A tyrosine on one strand of the target, a MacB-like periplasmic core domain-containing protein from an Acidobacteriota bacterium, lay against CDR3 of the starting nanobody and supplied both a packing surface and a hydrogen bond. CDR1 met a nearby glycine and proline, while CDR2 faced a more polar patch containing two aspartates. All structures and binding effects described here came from computation, and none was measured.

Target sequence: MVVKANAQVIPMSFRDMISAADTIVVAETIDSRSEWVNTGTSRAIVTRVTFRVTNTLKGLDRILMPLEFLGGTVGDTRQEVSGVPKFYLGDRAVLFVSGERTASPIVGRMQGLFPINTGPDGSEYVTLHDQRAFSTTDQIGAPILVSPVAIPTMSLAAFQDAITQLTQ

Starting binder sequence: QVQLVETGGGLVQPGGSLRLSCTASGFTFSKVQMTWYRQAPGKQRELVAVINARGTRTNYTDSVRGRFTISRDNTKNMVYLQMNSLKPEDTAVYYCNVFPYNSWGQGTQVTVSS

This is the structural model for those sequences.
């Protein structure tokens, strides 16, 4: 499978991402390993990421969720693939995962990745994959997003509740 | 009580560099996202850069991408902004903040002029 470097990314609404996802989880990255694999006429780097699941919001409940992503670093060689998210040990996120075979299992390329962040009082909130803040799920995929300077955020609890309401 | 103290501002010629520092206290620094904002006279405060708690995810406003680098040292409770290739348009008071906290310190003035 070849990931198009210049493909247009169509913004996905919250509802569309929930519908497209087979699995939605709150998860932590606990392992990430890259290796060379053969692709017939060439070879490519793939990164296998293991997530520890702390809450399942849609789909099969499991403790560990291994996923595979195109790209990564092996030795001195680094392959960057546009639209394929990266995961680092200890990072937590809400993940929208598709069962369809693609270069990345995250719905909407990076759009289905919602990093979990902590405020100074210990409260948890989510952001878009690029750390931009939002306060309501209607803002996801909208042409005009709330400025990063906006104070209101989407709490992890409220985000999970919103997902659960639409998956029941 | 959250306290944030910005240092490292000054006067610099176009094309020059500055490194801003922010000392943080009153919260568990290593567990929170940190940001840099700036405010030019007569303009709204704008996000410049963001870094997650572990330092593994960063983002920048488009006007500084490639020129500014946010970093952090969780052992010293410090966040930094390395500013290279400075332009007159970068002139502003720079603030660090623990997002999404809504209280601000004094900031540090950066002036870029010949």

Numbering runs sequentially along each chain and follows no antibody scheme. All mutations were in the binder, and each mutant was compared with the parent sequence, meaning the best design up to that point.

## Mutant 1: N52L

In this model, N52L appeared to leave the binder far worse at binding the target. N52, in CDR2, had only grazed target N117 and Q131, yet with leucine there the binder could not be placed reliably. A larger, nonpolar side chain may have fitted poorly beside those two amides. The parent sequence was kept.

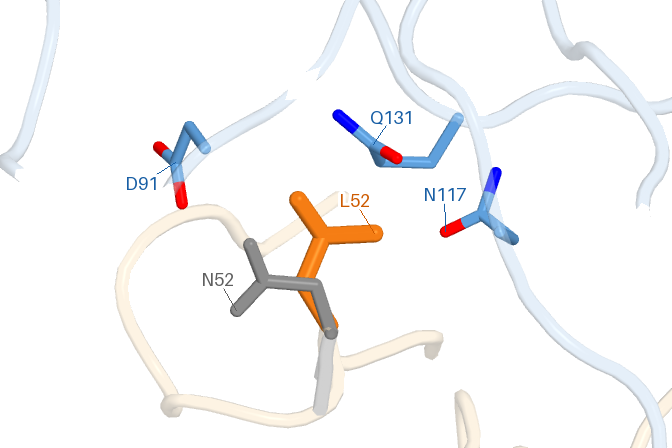
Binder mutation N52L with target D91, N117 and Q131, showing the old side chain in gray, the new one in orange and target residues in blue. Dashes in these pictures mark polar contacts in a single prediction; the description keeps to bonds found in a majority of the models.

## Mutant 2: V32F

For the V32F variant, the predicted verdict was an impaired binder. V32 in CDR1 had rested against target G119, and the phenylalanine version gave no dependable binding geometry. Glycine lets a partner come close to the backbone, so there may have been too little room for a ring. The mutation was dropped.

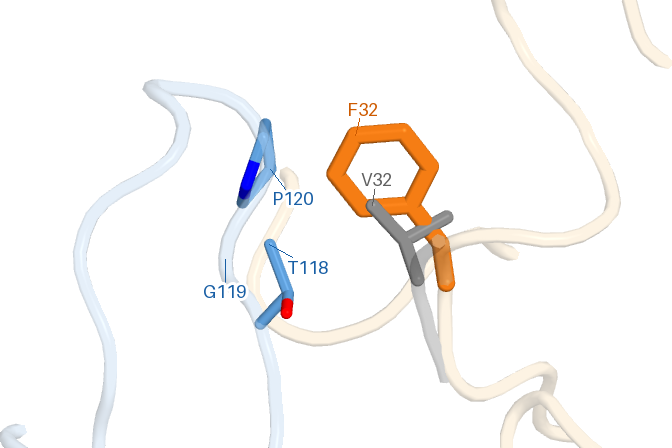
Binder mutation V32F with target T118, G119 and P120.

## Mutant 3: R54L, N59R, V98Y

Together, R54L, N59R and V98Y were predicted to give much weaker binding. In CDR2, R54 had formed a salt bridge with target D91, touched G90 and hydrogen-bonded to the L89 backbone, while binder N59 had bonded to the backbone of target D130. V98 in CDR3 had leaned on target P120.

Leucine could not supply arginine's polar interactions, but the mutant's placement was too uncertain to assign blame among the three changes. None was retained.

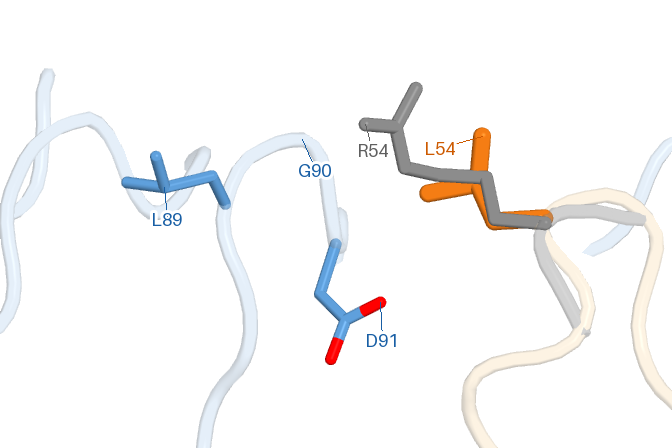
Binder mutation R54L with target L89, G90 and D91.

## Mutant 4: Q33L, R54H

After Q33L and R54H, the modelled interface was plausibly more stable. In CDR1, Q33 had hydrogen-bonded to target Q131, whereas L33 lightly touched target N117, T118, Y125 and Q131. Binder H54 made a hydrogen bond to target D91 in place of the arginine's salt bridge and its contacts with L89 and G90.

These contacts did not readily explain the gain, and neither mutation could be credited separately. Both entered the parent sequence.

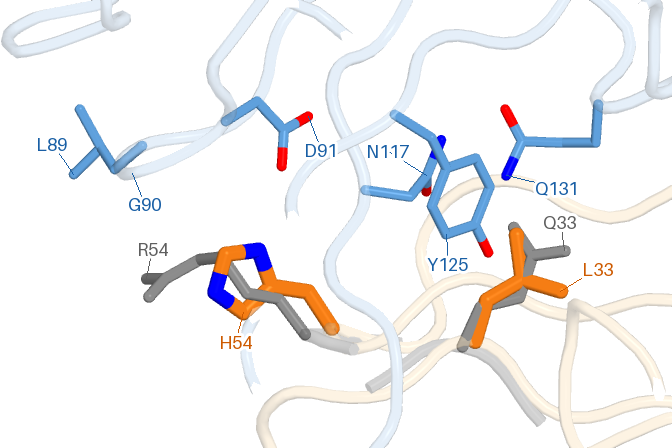
Binder mutations R54H and Q33L with target L89, G90, D91, N117, Y125 and Q131.

## Mutant 5: N52D, N59S, N102Y

Within the binder, N52D, N59S and N102Y sharply decreased predicted affinity for the target. N52 had brushed target D91, N117 and Q131, binder N59 had held the target D130 backbone, and N102 in CDR3 had lacked a lasting contact. No convincing complex emerged for the mutant. Repulsion between the new aspartate and target D91 was one possible cause, though the other mutations could also have contributed. The parent sequence stood.

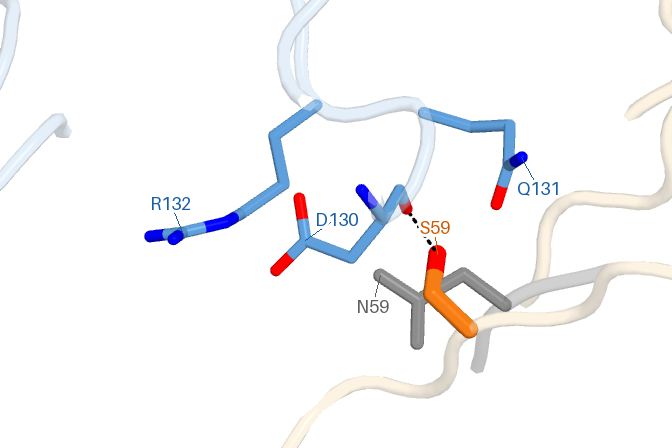
Binder mutation N59S with target D130, Q131 and R132.

## Mutant 6: N59Q, F99V

N59Q with F99V was assessed, and the computed verdict was a large loss. Binder N59 had engaged target D130. F99 in CDR3 had lain against target Y125 and A133, with its backbone hydrogen-bonded to Y125. With one side chain lengthened and the other stripped of its ring, the binder found no reliable position, which left the cause unresolved. Both mutations were discarded.

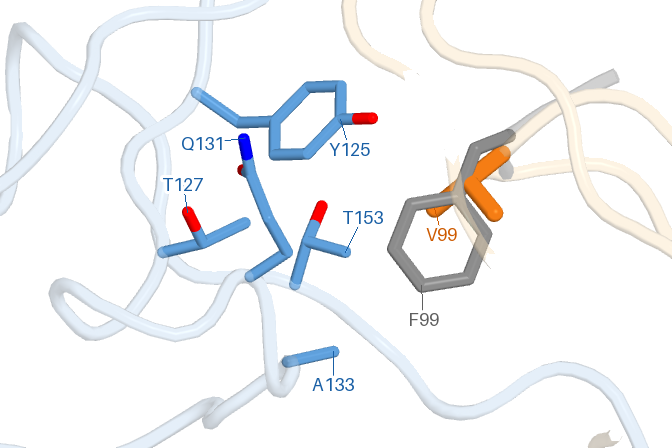
Binder mutation F99V with target Y125, T127, Q131, A133 and T153.

## Mutant 7: N59R

In this model, N59R alone appeared to leave the binder no better or worse at binding. The hydrogen bond to the target D130 backbone disappeared, but the longer arginine lay along target D130, Q131 and R132, and binder V32 picked up contact with target G119. Broader packing may have offset both the lost bond and the approach to the like charge of target R132. The parent sequence was unchanged.

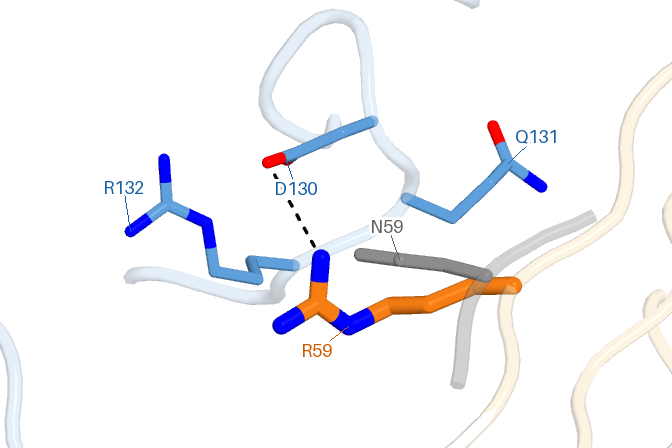
Binder mutation N59R with target D130, Q131 and R132.

## Mutant 8: V32A, N59R, N102P

For the variant carrying V32A, N59R and N102P, the predicted verdict was an improved binder. V32 had skimmed target T118, G119 and P120, while A32 skimmed only T118. Its binder neighbour K31 now settled against T118 and formed a backbone-to-backbone hydrogen bond with it. Binder R59 lay against target D130 and R132, again near a like charge, and binder P102 just reached target A150.

The smaller alanine may have let CDR1 approach more closely, consistent with the setback from phenylalanine, but its contribution was not isolated. All three mutations joined the parent sequence.

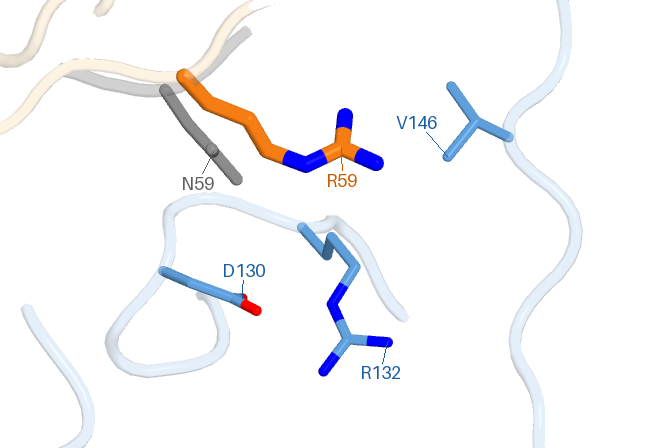
Binder mutation N59R with target D130, R132 and V146.

## Mutant 9: A53G

The predicted effect of A53G was stronger binding. Neither alanine nor glycine at this CDR2 position kept contact with the target, but binder R57 gained a hydrogen bond from its backbone to target Q131. Glycine permits backbone angles that alanine disfavors, so the benefit may have come indirectly, through the shape of the loop. A53G was carried forward.

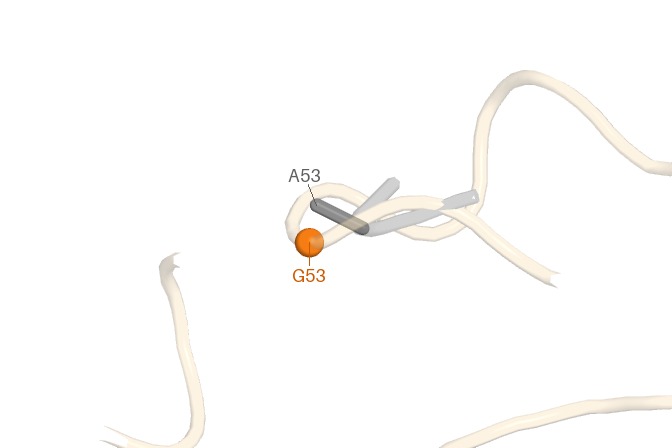
Binder mutation A53G, with no target residue near enough to be drawn.

## Mutant 10: L33Y

After L33Y, the modelled interface was plausibly much less stable. In the parent sequence, L33 now sat against target N117 and Y125. Tyrosine kept the N117 contact, left Y125, and reached target T127 and Q131, hydrogen-bonding to the latter's backbone. Binder R57 and R59 also came against Q131, although the R57 backbone bond was lost.

The new contacts did not translate into a better design, perhaps because the large ring disturbed a fit that suited leucine. L33 stayed.

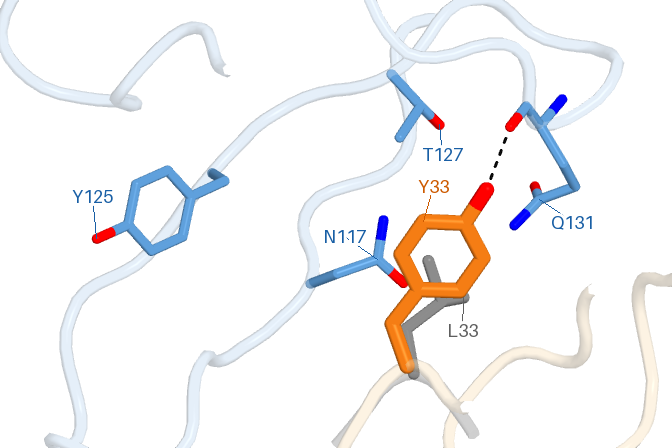
Binder mutation L33Y with target N117, Y125, T127 and Q131.

## Mutant 11: N52H, R59I

Within the binder, N52H and R59I greatly decreased predicted affinity. N52 had made only faint contact with target D91 and Q131, while binder R59 had formed a salt bridge with target D130 and rested on R132. The mutant could not be positioned with confidence. Isoleucine could not make that bridge, and histidine may have crowded position 52, so either could have been responsible. Neither was kept.

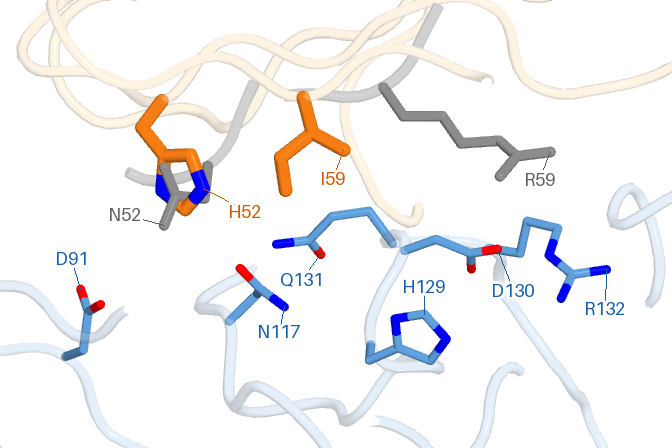
Binder mutations R59I and N52H with target D91, N117, H129, D130, Q131 and R132.

## Mutant 12: F27Y, F99I

F27Y with F99I was assessed, and the computed verdict was a loss. Y27 in CDR1 met target P120, as phenylalanine had. Binder I99 preserved the backbone bond and packing with target Y125, but exchanged target A133 and T153 for I151. Elsewhere, the backbone bonds from binder K31 to target T118 and from binder R57 to target Q131 disappeared. That suggested a wider shift in the fit, attributable to neither mutation individually. The parent sequence was retained.

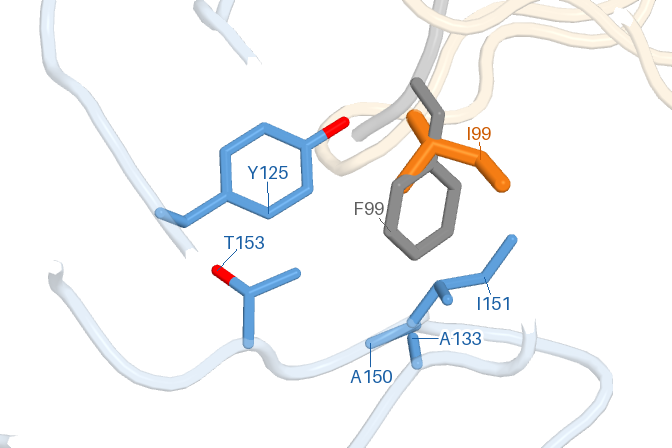
Binder mutation F99I with target Y125, A133, A150, I151 and T153.

## Mutant 13: F99V, Y101R

In this model, F99V and Y101R appeared to leave binding about the same. V99 kept the backbone bond and packing with target Y125 while giving up target A133 and T153. Also in CDR3, Y101 had leaned on target P120, whereas R101 found no steady partner. Binder R57 gained packing against target Q131.

Both rings seemed dispensable in this setting, which suggested that the loss in mutant 6 had depended on N59Q or on the earlier parent sequence. The pair was not adopted.

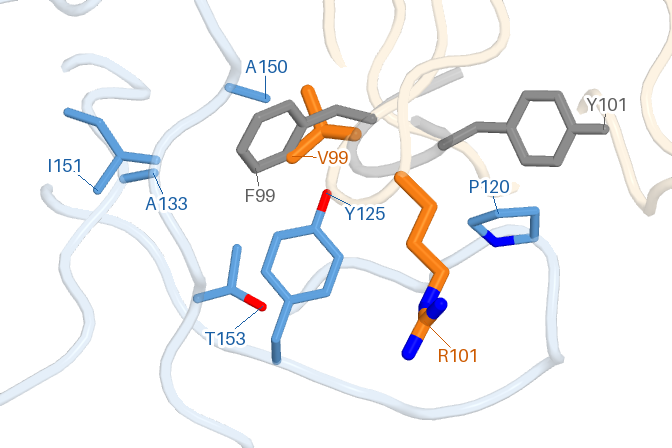
Binder mutations F99V and Y101R with target P120, Y125, A133, A150, I151 and T153.

## Mutant 14: F27I

For the F27I variant, the predicted verdict was an impaired binder. Isoleucine still touched target P120, but the backbone bond from binder R57 to target Q131 was lost. Flat aromatic rings stack well against proline, and a branched side chain may have been a poorer match. Tyrosine here had also been part of a losing pair, so the preference may have been for phenylalanine specifically. F27 stayed.

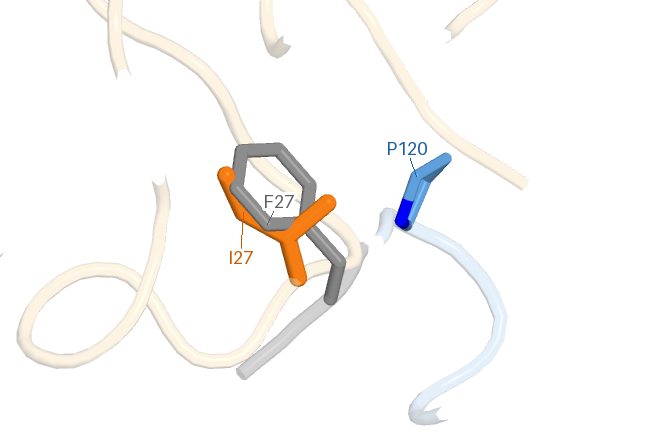
Binder mutation F27I with target P120.

## Mutant 15: F99N

The predicted effect of F99N was that binding became neither stronger nor weaker. Asparagine lost contact with target A133 and T153, but kept the packing and backbone bond with target Y125 and added a side-chain hydrogen bond to it, which may have compensated. Binder R57 traded its backbone bond to target Q131 for packing, so losing that bond did not necessarily carry a cost. The parent sequence kept F99.

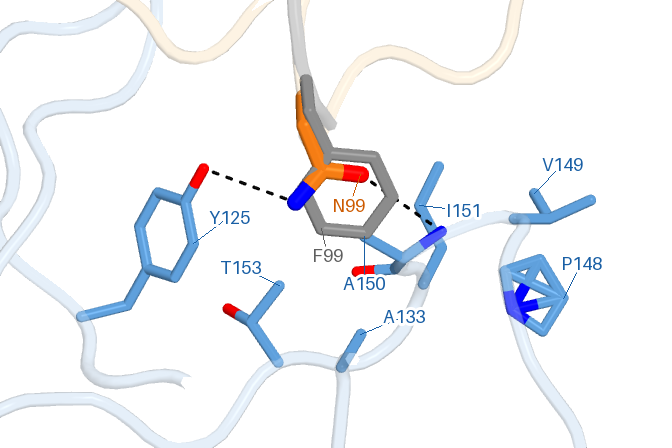
Binder mutation F99N with target Y125, A133, P148 to I151, and T153.

## Mutant 16: P100F

After P100F, the modelled interface was plausibly far less stable. P100 in CDR3 had nestled against target Y125 and T153. Phenylalanine lost Y125 and lay against target A133, P148, I151 and T153. The backbone bonds of binder K31 and R57, to target T118 and Q131 respectively, vanished, as did the salt bridge from binder R59 to target D130.

Replacing a compact, rigid residue with a bulky one may have shifted the whole binder, since contacts changed in all three loops. P100 was kept.

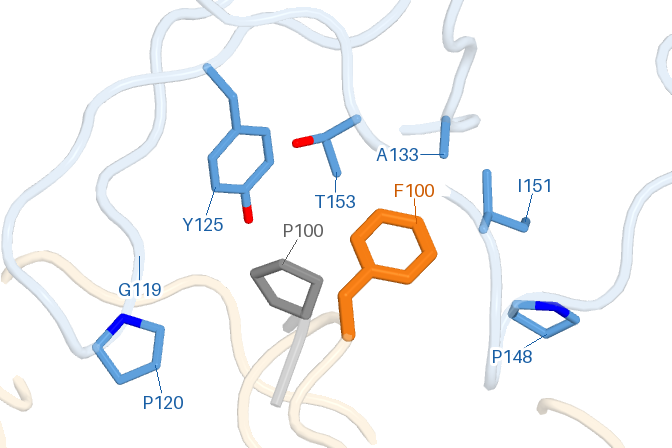
Binder mutation P100F with target G119, P120, Y125, A133, P148, I151 and T153.

## The resulting design

The best design was mutant 9, which carried V32A, Q33L, A53G, R54H, N59R and N102P. It was predicted to bind far better than the starting nanobody, with moderate confidence in the modelled interface.

Final binder sequence: QVQLVETGGGLVQPGGSLRLSCTASGFTFSKALMTWYRQAPGKQRELVAVINGHGTRTRYTDSVRGRFTISRDNTKNMVYLQMNSLKPEDTAVYYCNVFPYPSWGQGTQVTVSS

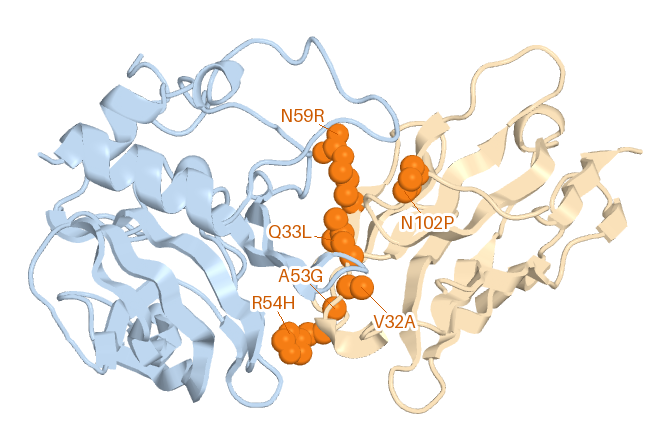
The whole final complex, with the target in pale blue, the binder in pale orange and side chains that differ from the start as orange spheres.

## What the predictions favored

Along target N117 to P120, the predictions favored phenylalanine at binder position 27, a small residue at 32 and leucine at 33, with the binder K31 backbone bonded to target T118. Against target Y125, they favored the compact binder P100. Position 99 also engaged that tyrosine but was more permissive: asparagine, or valine alongside Y101R, kept the backbone bond at no clear cost.

Facing target D91 and D130 to R132, the preferred CDR2 was largely polar, with the small amide N52, a flexible G53, H54 beside target G90, and R57 and R59 pairing with the two target aspartates. Of the adopted mutations, only A53G showed a predicted benefit on its own.

The predictions argued against aromatic bulk at binder positions 32, 33 and 100, against isoleucine at 27, and against replacing N52, although only leucine was tested there alone. Lightly touching positions were not necessarily free to change, and larger side chains that reached new target residues could still give a much poorer predicted binder.